Q: The target is a PadR family transcriptional regulator from Alteromonadales, possibly just one domain of it: MANKKSYLGEFEHLVLLSVMHLGEDAYGVTVRRHLKNTIDRDVSIGALYSTVERLEKKGLITSKKGEAKAERGGKAKRYFKLTSDGITNLKYTKDKLELMWEKLPDFFSMGAC

The binder is a nanobody, starting as: DVQLVESGGGLVQAGGSLRLSCAASGFTSSDVGMYWGRQAPGKGREWVSDIYPGTGRTYYASSVKGRFTISRDNAKNTLYLQMNNLKPEDTALYYCVKEIAIDDFTAIDVWGQGTQVTVSS

In silico complex, binder last:
Amino acid sequence: MANKKSYLGEFEHLVLLSVMHLGEDAYGVTVRRHLKNTIDRDVSIGALYSTVERLEKKGLITSKKGEAKAERGGKAKRYFKLTSDGITNLKYTKDKLELMWEKLPDFFSMGAC
Amino acid sequence: DVQLVESGGGLVQAGGSLRLSCAASGFTSSDVGMYWGRQAPGKGREWVSDIYPGTGRTYYASSVKGRFTISRDNAKNTLYLQMNNLKPEDTALYYCVKEIAIDDFTAIDVWGQGTQVTVSS
Repeated sequence: MANKKSYLGEFEHLVLLSVMHLGEDAYGVTVRRHLKNTIDRDVSIGALYSTVERLEKKGLITSKKGEAKAERGGKAKRYFKLTSDGITNLKYTKDKLELMWEKLPDFFSMGAC
Repeated sequence: DVQLVESGGGLVQAGGSLRLSCAASGFTSSDVGMYWGRQAPGKGREWVSDIYPGTGRTYYASSVKGRFTISRDNAKNTLYLQMNNLKPEDTALYYCVKEIAIDDFTAIDVWGQGTQVTVSS
């Protein structure tokens, strides 16, 4: 339904990047761990859940359950994968952010970035 | 049921190397998220390194990147941590950790008993 290109929110952008990095290992727990370990971003379960649902509704991500028998007593994991629209929106957002980062005054760059 | 047994710790001089092992039983280690953590004296637990079963990709804490290498031997159901160029600040109890998913977004971590690594100057 949401098949038009749209701006990604900051957290939506991070989630899509995390899913792309994780590939076939992308599910709720690994996305949360990846964001914490890579950029020190603590992500609540609720925030990730609502964002994944929104991204899926926009057609930027899909999910599917893995096999339930993979672990003793555990539940099947819900794995995430970017759609072609998801990849397109991710690239669009990246390109625009790079334009905004270009030629920043050195005064703002006190070792950050 | 589920058991994680770490080994390979010990006393080593700064600049030295150690290889930690984590023998897993009660599950197939190649099918689940596993990682190494550590706890230095008087400090909280710290994540050290992950290896992901699908992609085989590895991730490291900035404090150990370039010095530590995580790997997995599926035939032995064993996780390894090769630690090179060890420093006194690497002194810690090292834990193998397995995640158990309880829903789409939540897991419980199962920790082993740990293996002590002490790095002397």

Where do they meet?

A: Structures and rankings here are computed predictions about the interface, not measurements. Numbering runs sequentially along each chain rather than by an antibody scheme. The binder's CDR2 lies against target Leu22, Asp25 and Arg33, while binder Asp50 and Glu99 form salt bridges with that arginine. CDR3 reaches target Gly28, Val29 and a hydrophobic helical patch of Ile45, Leu48 and Tyr49. Each variant is made from, and compared with, the incumbent, the best design so far. All substitutions are in the binder.

Q: What does Ala107 to Gln do in CDR3?

A: It ranks far lower. Alanine's methyl group rests on target Val29, whereas the glutamine variant cannot be placed reliably. A long polar side chain may not fit there.

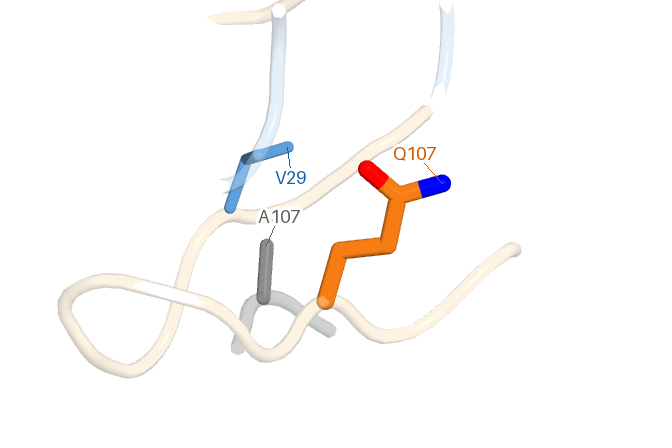
Ala107 to Gln beside target Val29, with the old side chain gray, the new one orange and the target blue. Here and below, any dashes link polar atoms that lie close in one sampled model; the description keeps to bonds found in a majority of the models.

Q: And Gly54 to Ile, in CDR2?

A: This ranks higher and becomes the incumbent. The backbone hydrogen bond to target Asp25 remains, and the new side chain lies against target Glu24, Asp25 and Tyr79, probably covering surface that glycine leaves bare. Binder Thr55 also reaches target Glu24, and binder Asp31 gains a backbone hydrogen bond to target Lys77.

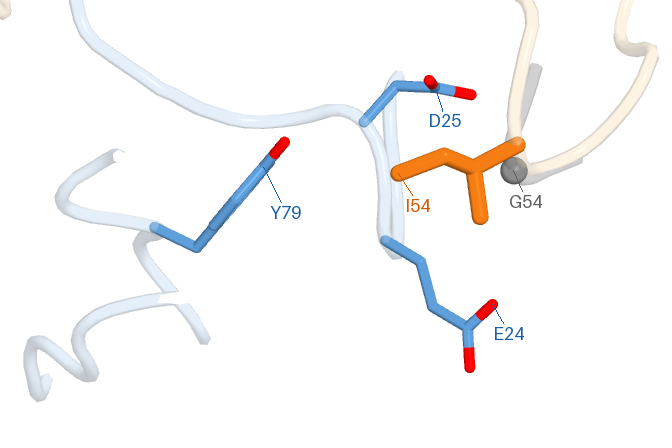
Gly54 to Ile with target Glu24, Asp25 and Tyr79.

Q: With Ile54 carried forward, what about Tyr52 to Ala in the same loop?

A: The variant ranks far lower. Tyrosine spans target Leu22, Asp25, Thr30 and Arg33, while alanine reaches only Asp25. Losing that broad ring likely hollows out the interface.

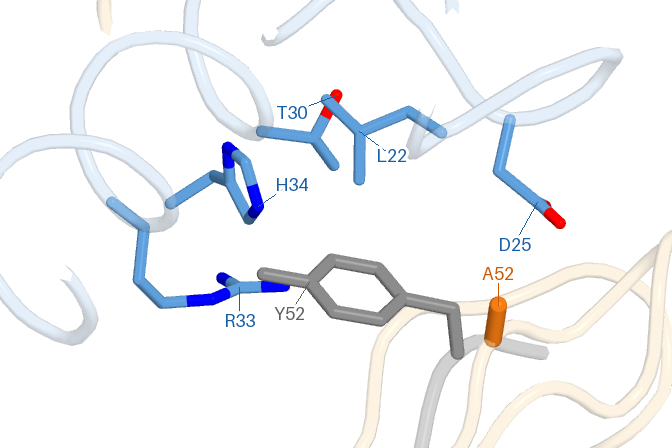
Tyr52 to Ala with target Leu22, Asp25, Thr30 and Arg33.

Q: How about Pro53 to Glu, Ile54 to Asn and Phe105 to Glu?

A: Together they rank far lower, with no dependable binding arrangement. In the incumbent, Pro53 grazes target Asp25, Ile54 covers the adjoining surface, and CDR3's Phe105 occupies the hydrophobic patch. A charge in that patch is plausibly costly, but the three effects cannot be separated.

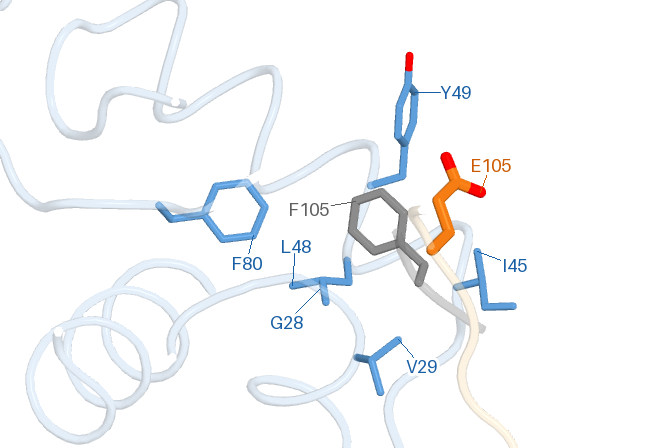
Phe105 to Glu, overlaid on the earlier pose, with target Ile45, Leu48 and Tyr49.

Q: What happens with Val32 to Tyr in CDR1?

A: The ranking is about level, so valine stays. Valine only brushes target Lys77, while tyrosine contacts and hydrogen-bonds to target Glu71. Hydrogen bonds to target Lys77 and Asn37 disappear as another forms to target Tyr27, so gains and losses may cancel.

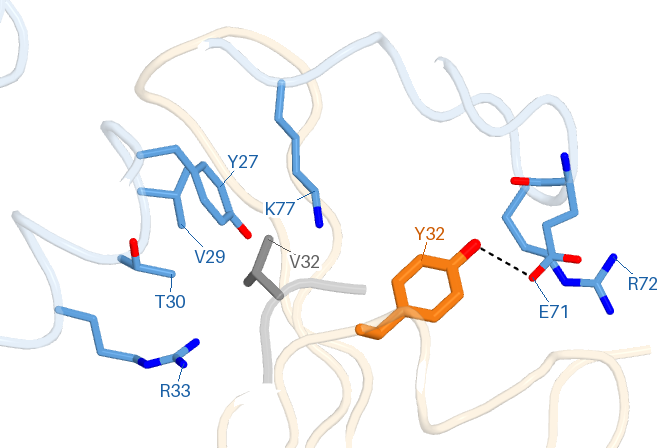
Val32 to Tyr with target Tyr27, Glu71 and Lys77.

Q: And Ser30 to Asp, Val32 to Pro and Asp104 to Glu?

A: They rank about the same and are not kept. The new CDR1 residues only skim the target. In CDR3, Glu104 preserves aspartate's backbone hydrogen bonds with target Gly28 and Val29, and trades a hydrogen bond to target Arg78's backbone for a salt bridge with that residue. Either acid seems acceptable.

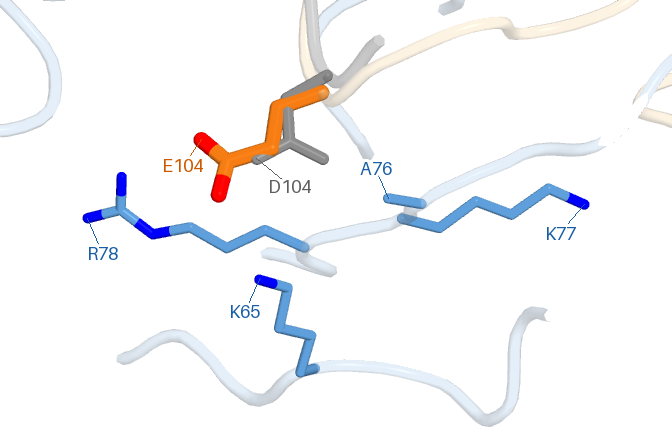
Asp104 to Glu with target Lys65, Lys77 and Arg78.

Q: What of Tyr52 to Gln?

A: It ranks much lower. Glutamine keeps contact with target Leu22 and Asp25 but misses Thr30 and Arg33, suggesting that a flexible amide cannot replace the flat ring.

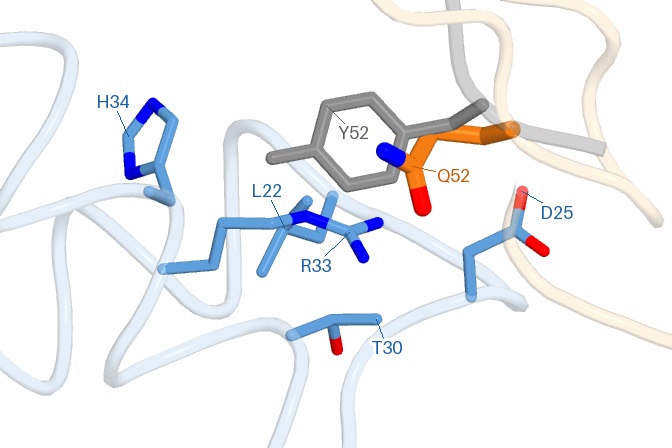
Tyr52 to Gln with target Leu22, Asp25, Thr30 and Arg33.

Q: How do Asp50 to Tyr, Arg57 to Thr and Asp104 to Phe fare?

A: They rank far lower, and the binder's placement becomes uncertain. In the incumbent's CDR2, Asp50 pairs with target Arg33 and Asn37, and Arg57 hydrogen-bonds to the backbone of target Met20 and His21. Binder Asp104 engages target Arg78. Stripping out these polar interactions probably hurts, though no single substitution can be blamed.

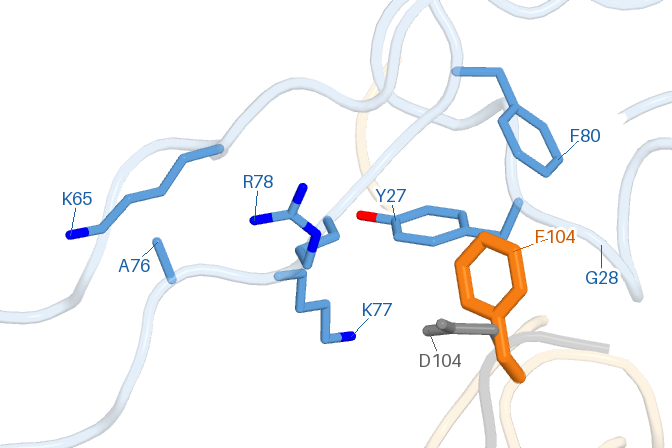
Asp104 to Phe with target Gly28, Lys65 and Arg78.

Q: What about Val32 to Ile, Thr55 to Asp and Phe105 to Leu?

A: This variant also ranks far lower, without a trustworthy complex. CDR2's Thr55 ordinarily sits against target Glu24 and hydrogen-bonds to target Asp25, so aspartate might be repelled by both acids. The other substitutions could contribute too.

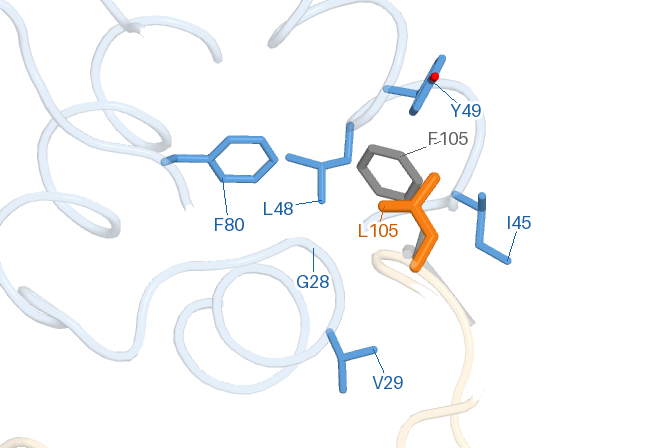
Phe105 to Leu with target Ile45, Leu48, Tyr49 and Phe80.

Q: And Thr55 to Tyr?

A: Far lower is where it ranks, with no reliable structure to inspect. Threonine's small hydroxyl-bearing side chain suits a close approach to target Asp25, which a bulky phenol probably cannot reproduce.

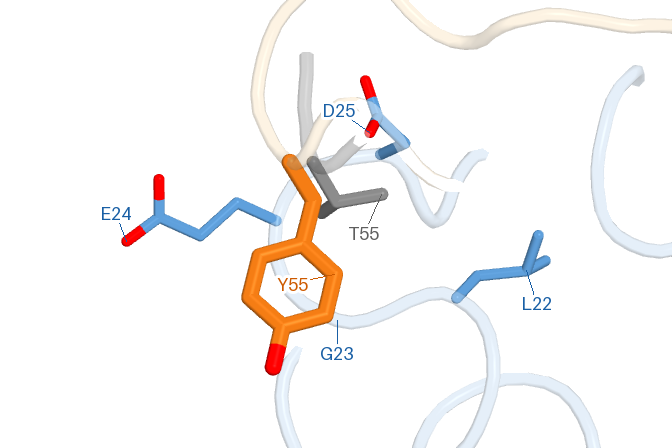
Thr55 to Tyr with target Leu22, Gly23, Glu24 and Asp25.

Q: What does Phe105 to Leu do alone?

A: It ranks roughly level, and phenylalanine stays. Leucine loses target Phe80 but retains target Gly28, Ile45, Leu48 and Tyr49, plus the backbone hydrogen bond to target Arg32. Hydrophobic bulk appears sufficient. That shifts suspicion in the earlier triple toward Thr55 to Asp, Val32 to Ile or the combination.

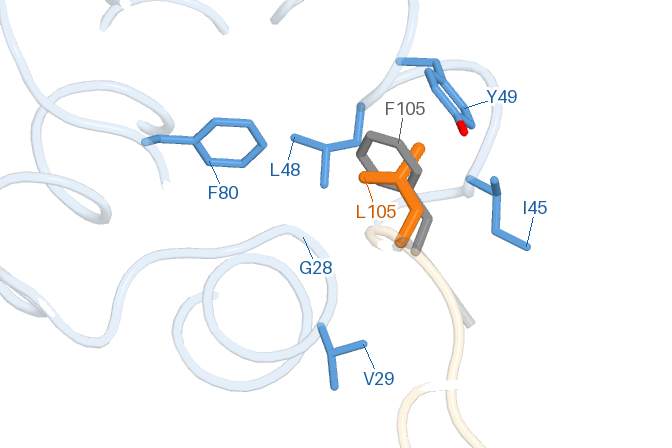
Phe105 to Leu with target Gly28, Ile45, Leu48, Tyr49 and Phe80.

Q: And Tyr52 to Phe?

A: The ranking hardly moves, so tyrosine remains. Phenylalanine covers the same target residues, Leu22, Asp25, Thr30 and Arg33. Set beside alanine and glutamine, this suggests that the ring matters and the hydroxyl is dispensable.

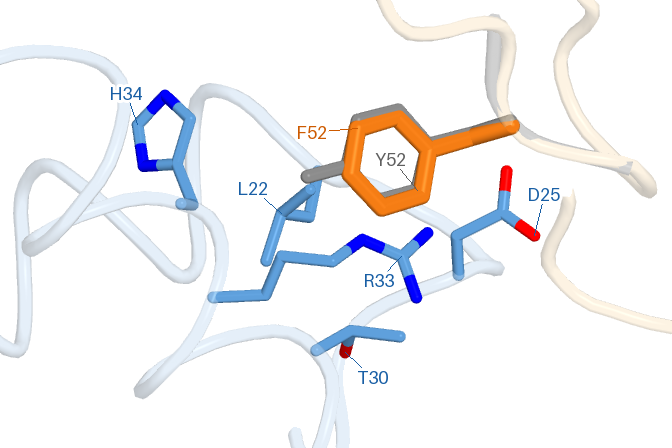
Tyr52 to Phe with target Leu22, Asp25, Thr30 and Arg33.

Q: What comes of Asp104 to Gln, Thr106 to Ile and Ala107 to Leu, all in CDR3?

A: They rank far lower and yield no convincing placement. Binder Thr106 only grazes target Val29 and Ile45 beforehand. Losing the acid near target Arg78 or crowding Val29 with leucine could be responsible, but neither is isolated.

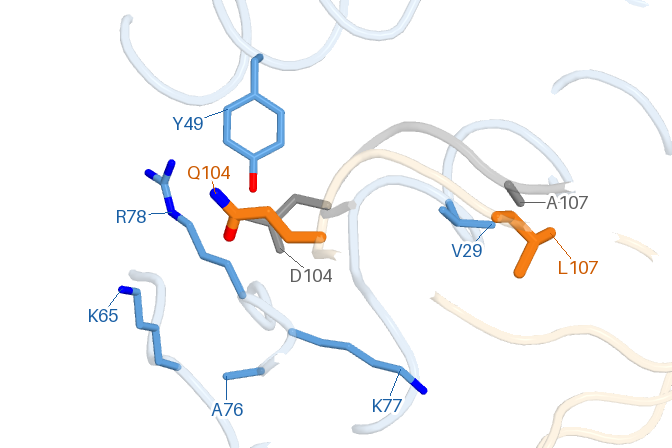
Asp104 to Gln and Ala107 to Leu with target Val29, Lys65 and Arg78.

Q: How about Ile54 to Gln, Phe105 to Glu and Ala107 to Val?

A: Again the variant ranks far lower, its binding geometry unresolved. It replaces the isoleucine against target Tyr79, brings charge to the hydrophobic patch and adds bulk beside target Val29. Any of these might contribute.

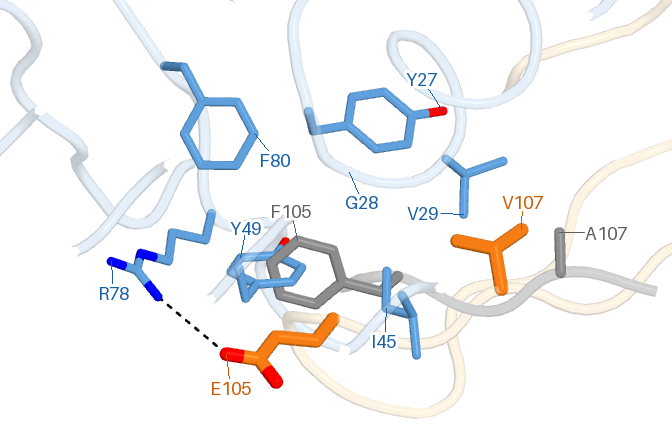
Phe105 to Glu and Ala107 to Val with target Val29, Ile45 and Tyr49.

Q: What about Ile102 to Tyr in CDR3?

A: It ranks about the same and is not adopted. Both side chains merely brush target Lys75, so this position seems peripheral.

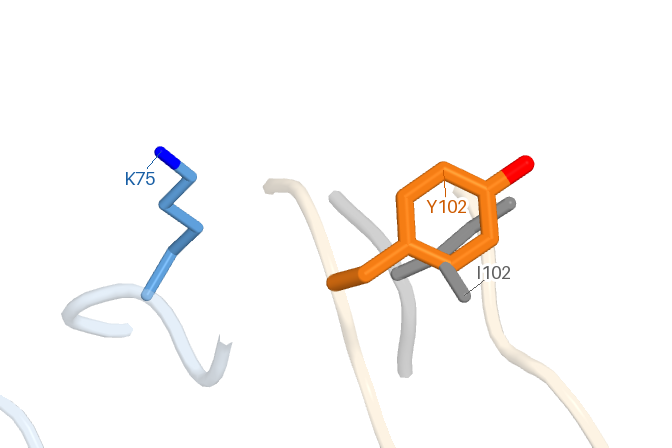
Ile102 to Tyr beside target Lys75.

Q: And Ser30 to Asp, Val32 to Ala and Ala107 to Gly?

A: This combination ranks higher and becomes the incumbent. Where serine has no lasting contact, Asp30 meets target Lys69, a suitable neighbor for an acid. Ala32 gives up valine's light touch on target Lys77. Gly107 mostly releases target Val29, and binder Ala101 settles against it instead. Smaller side chains may let the loops seat differently, but the credit belongs to the set.

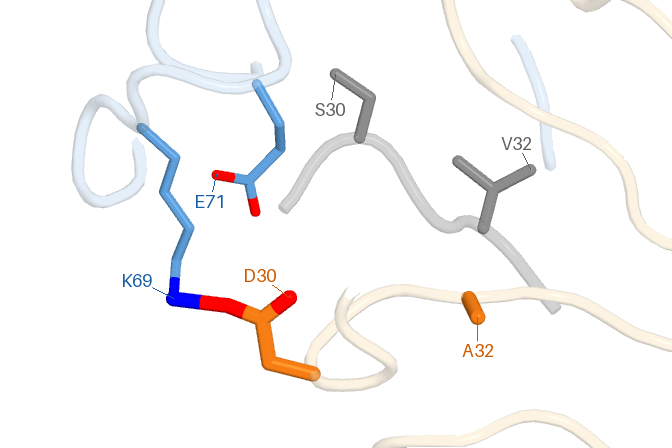
Ser30 to Asp and Val32 to Ala with target Lys69 and Glu71, the old binder overlaid on the new pose.

Q: With those carried forward, what does Tyr35 to Thr do in CDR1?

A: It ranks higher and takes over as incumbent. Tyrosine leans on target Arg33, whereas threonine only skims target Arg33 and Asn37. Binder Glu99 now lies against that arginine, and binder Asp30 contacts target Gly74 and hydrogen-bonds to target Lys75's backbone, although binder Phe105 loses target Phe80. The benefit may be indirect, with the smaller residue making room for other contacts.

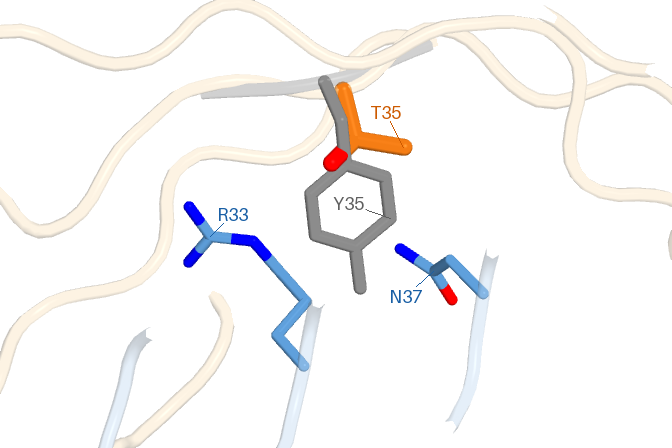
Tyr35 to Thr with target Arg33 and Asn37.

Q: Which design is best overall?

A: That incumbent, which ranks far higher than the start and has a confidently predicted interface. It carries Ser30 to Asp, Val32 to Ala, Tyr35 to Thr, Gly54 to Ile and Ala107 to Gly.

Its sequence is: DVQLVESGGGLVQAGGSLRLSCAASGFTSDDAGMTWGRQAPGKGREWVSDIYPITGRTYYASSVKGRFTISRDNAKNTLYLQMNNLKPEDTALYYCVKEIAIDDFTGIDVWGQGTQVTVSS

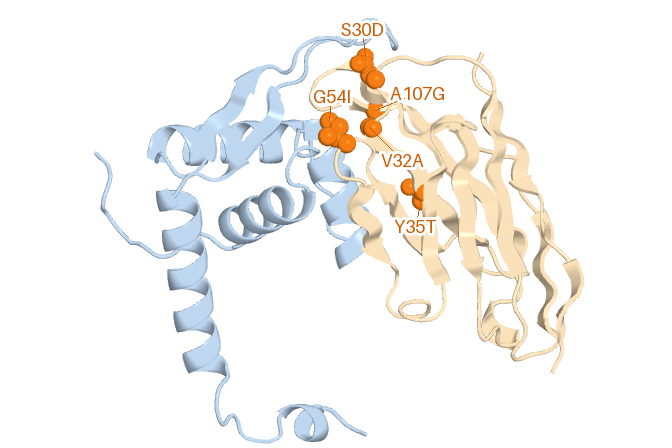
The final complex, with the target pale blue, the binder pale orange and side chains that differ from the start as orange spheres.

Q: What does this target want from a binder?

A: In CDR2, the predictions favor an aromatic ring at 52 across target Leu22, Thr30 and Arg33, isoleucine at 54 against target Tyr79, and threonine at 55 beside target Asp25. In CDR3, they favor phenylalanine or leucine at 105 for the hydrophobic patch and accept either acid at 104, whose backbone pairs with target Gly28 and Val29.

The best design also keeps polar links from binder Asp50, Arg57 and Glu99 to target Asn37, the His21 backbone and Arg33 respectively, though none is tested alone. Threonine is preferred to tyrosine at binder position 35. Binder Asp30, which ends up salt-bridged to target Lys77, is supported only together with small residues at 32 and 107.

The predictions argue against losing the ring at 52 or adding a large side chain at 55 or 107. Less certainly, since the evidence comes from combined substitutions, they disfavor an acid at 55 or 105 and removal of the acid at 104.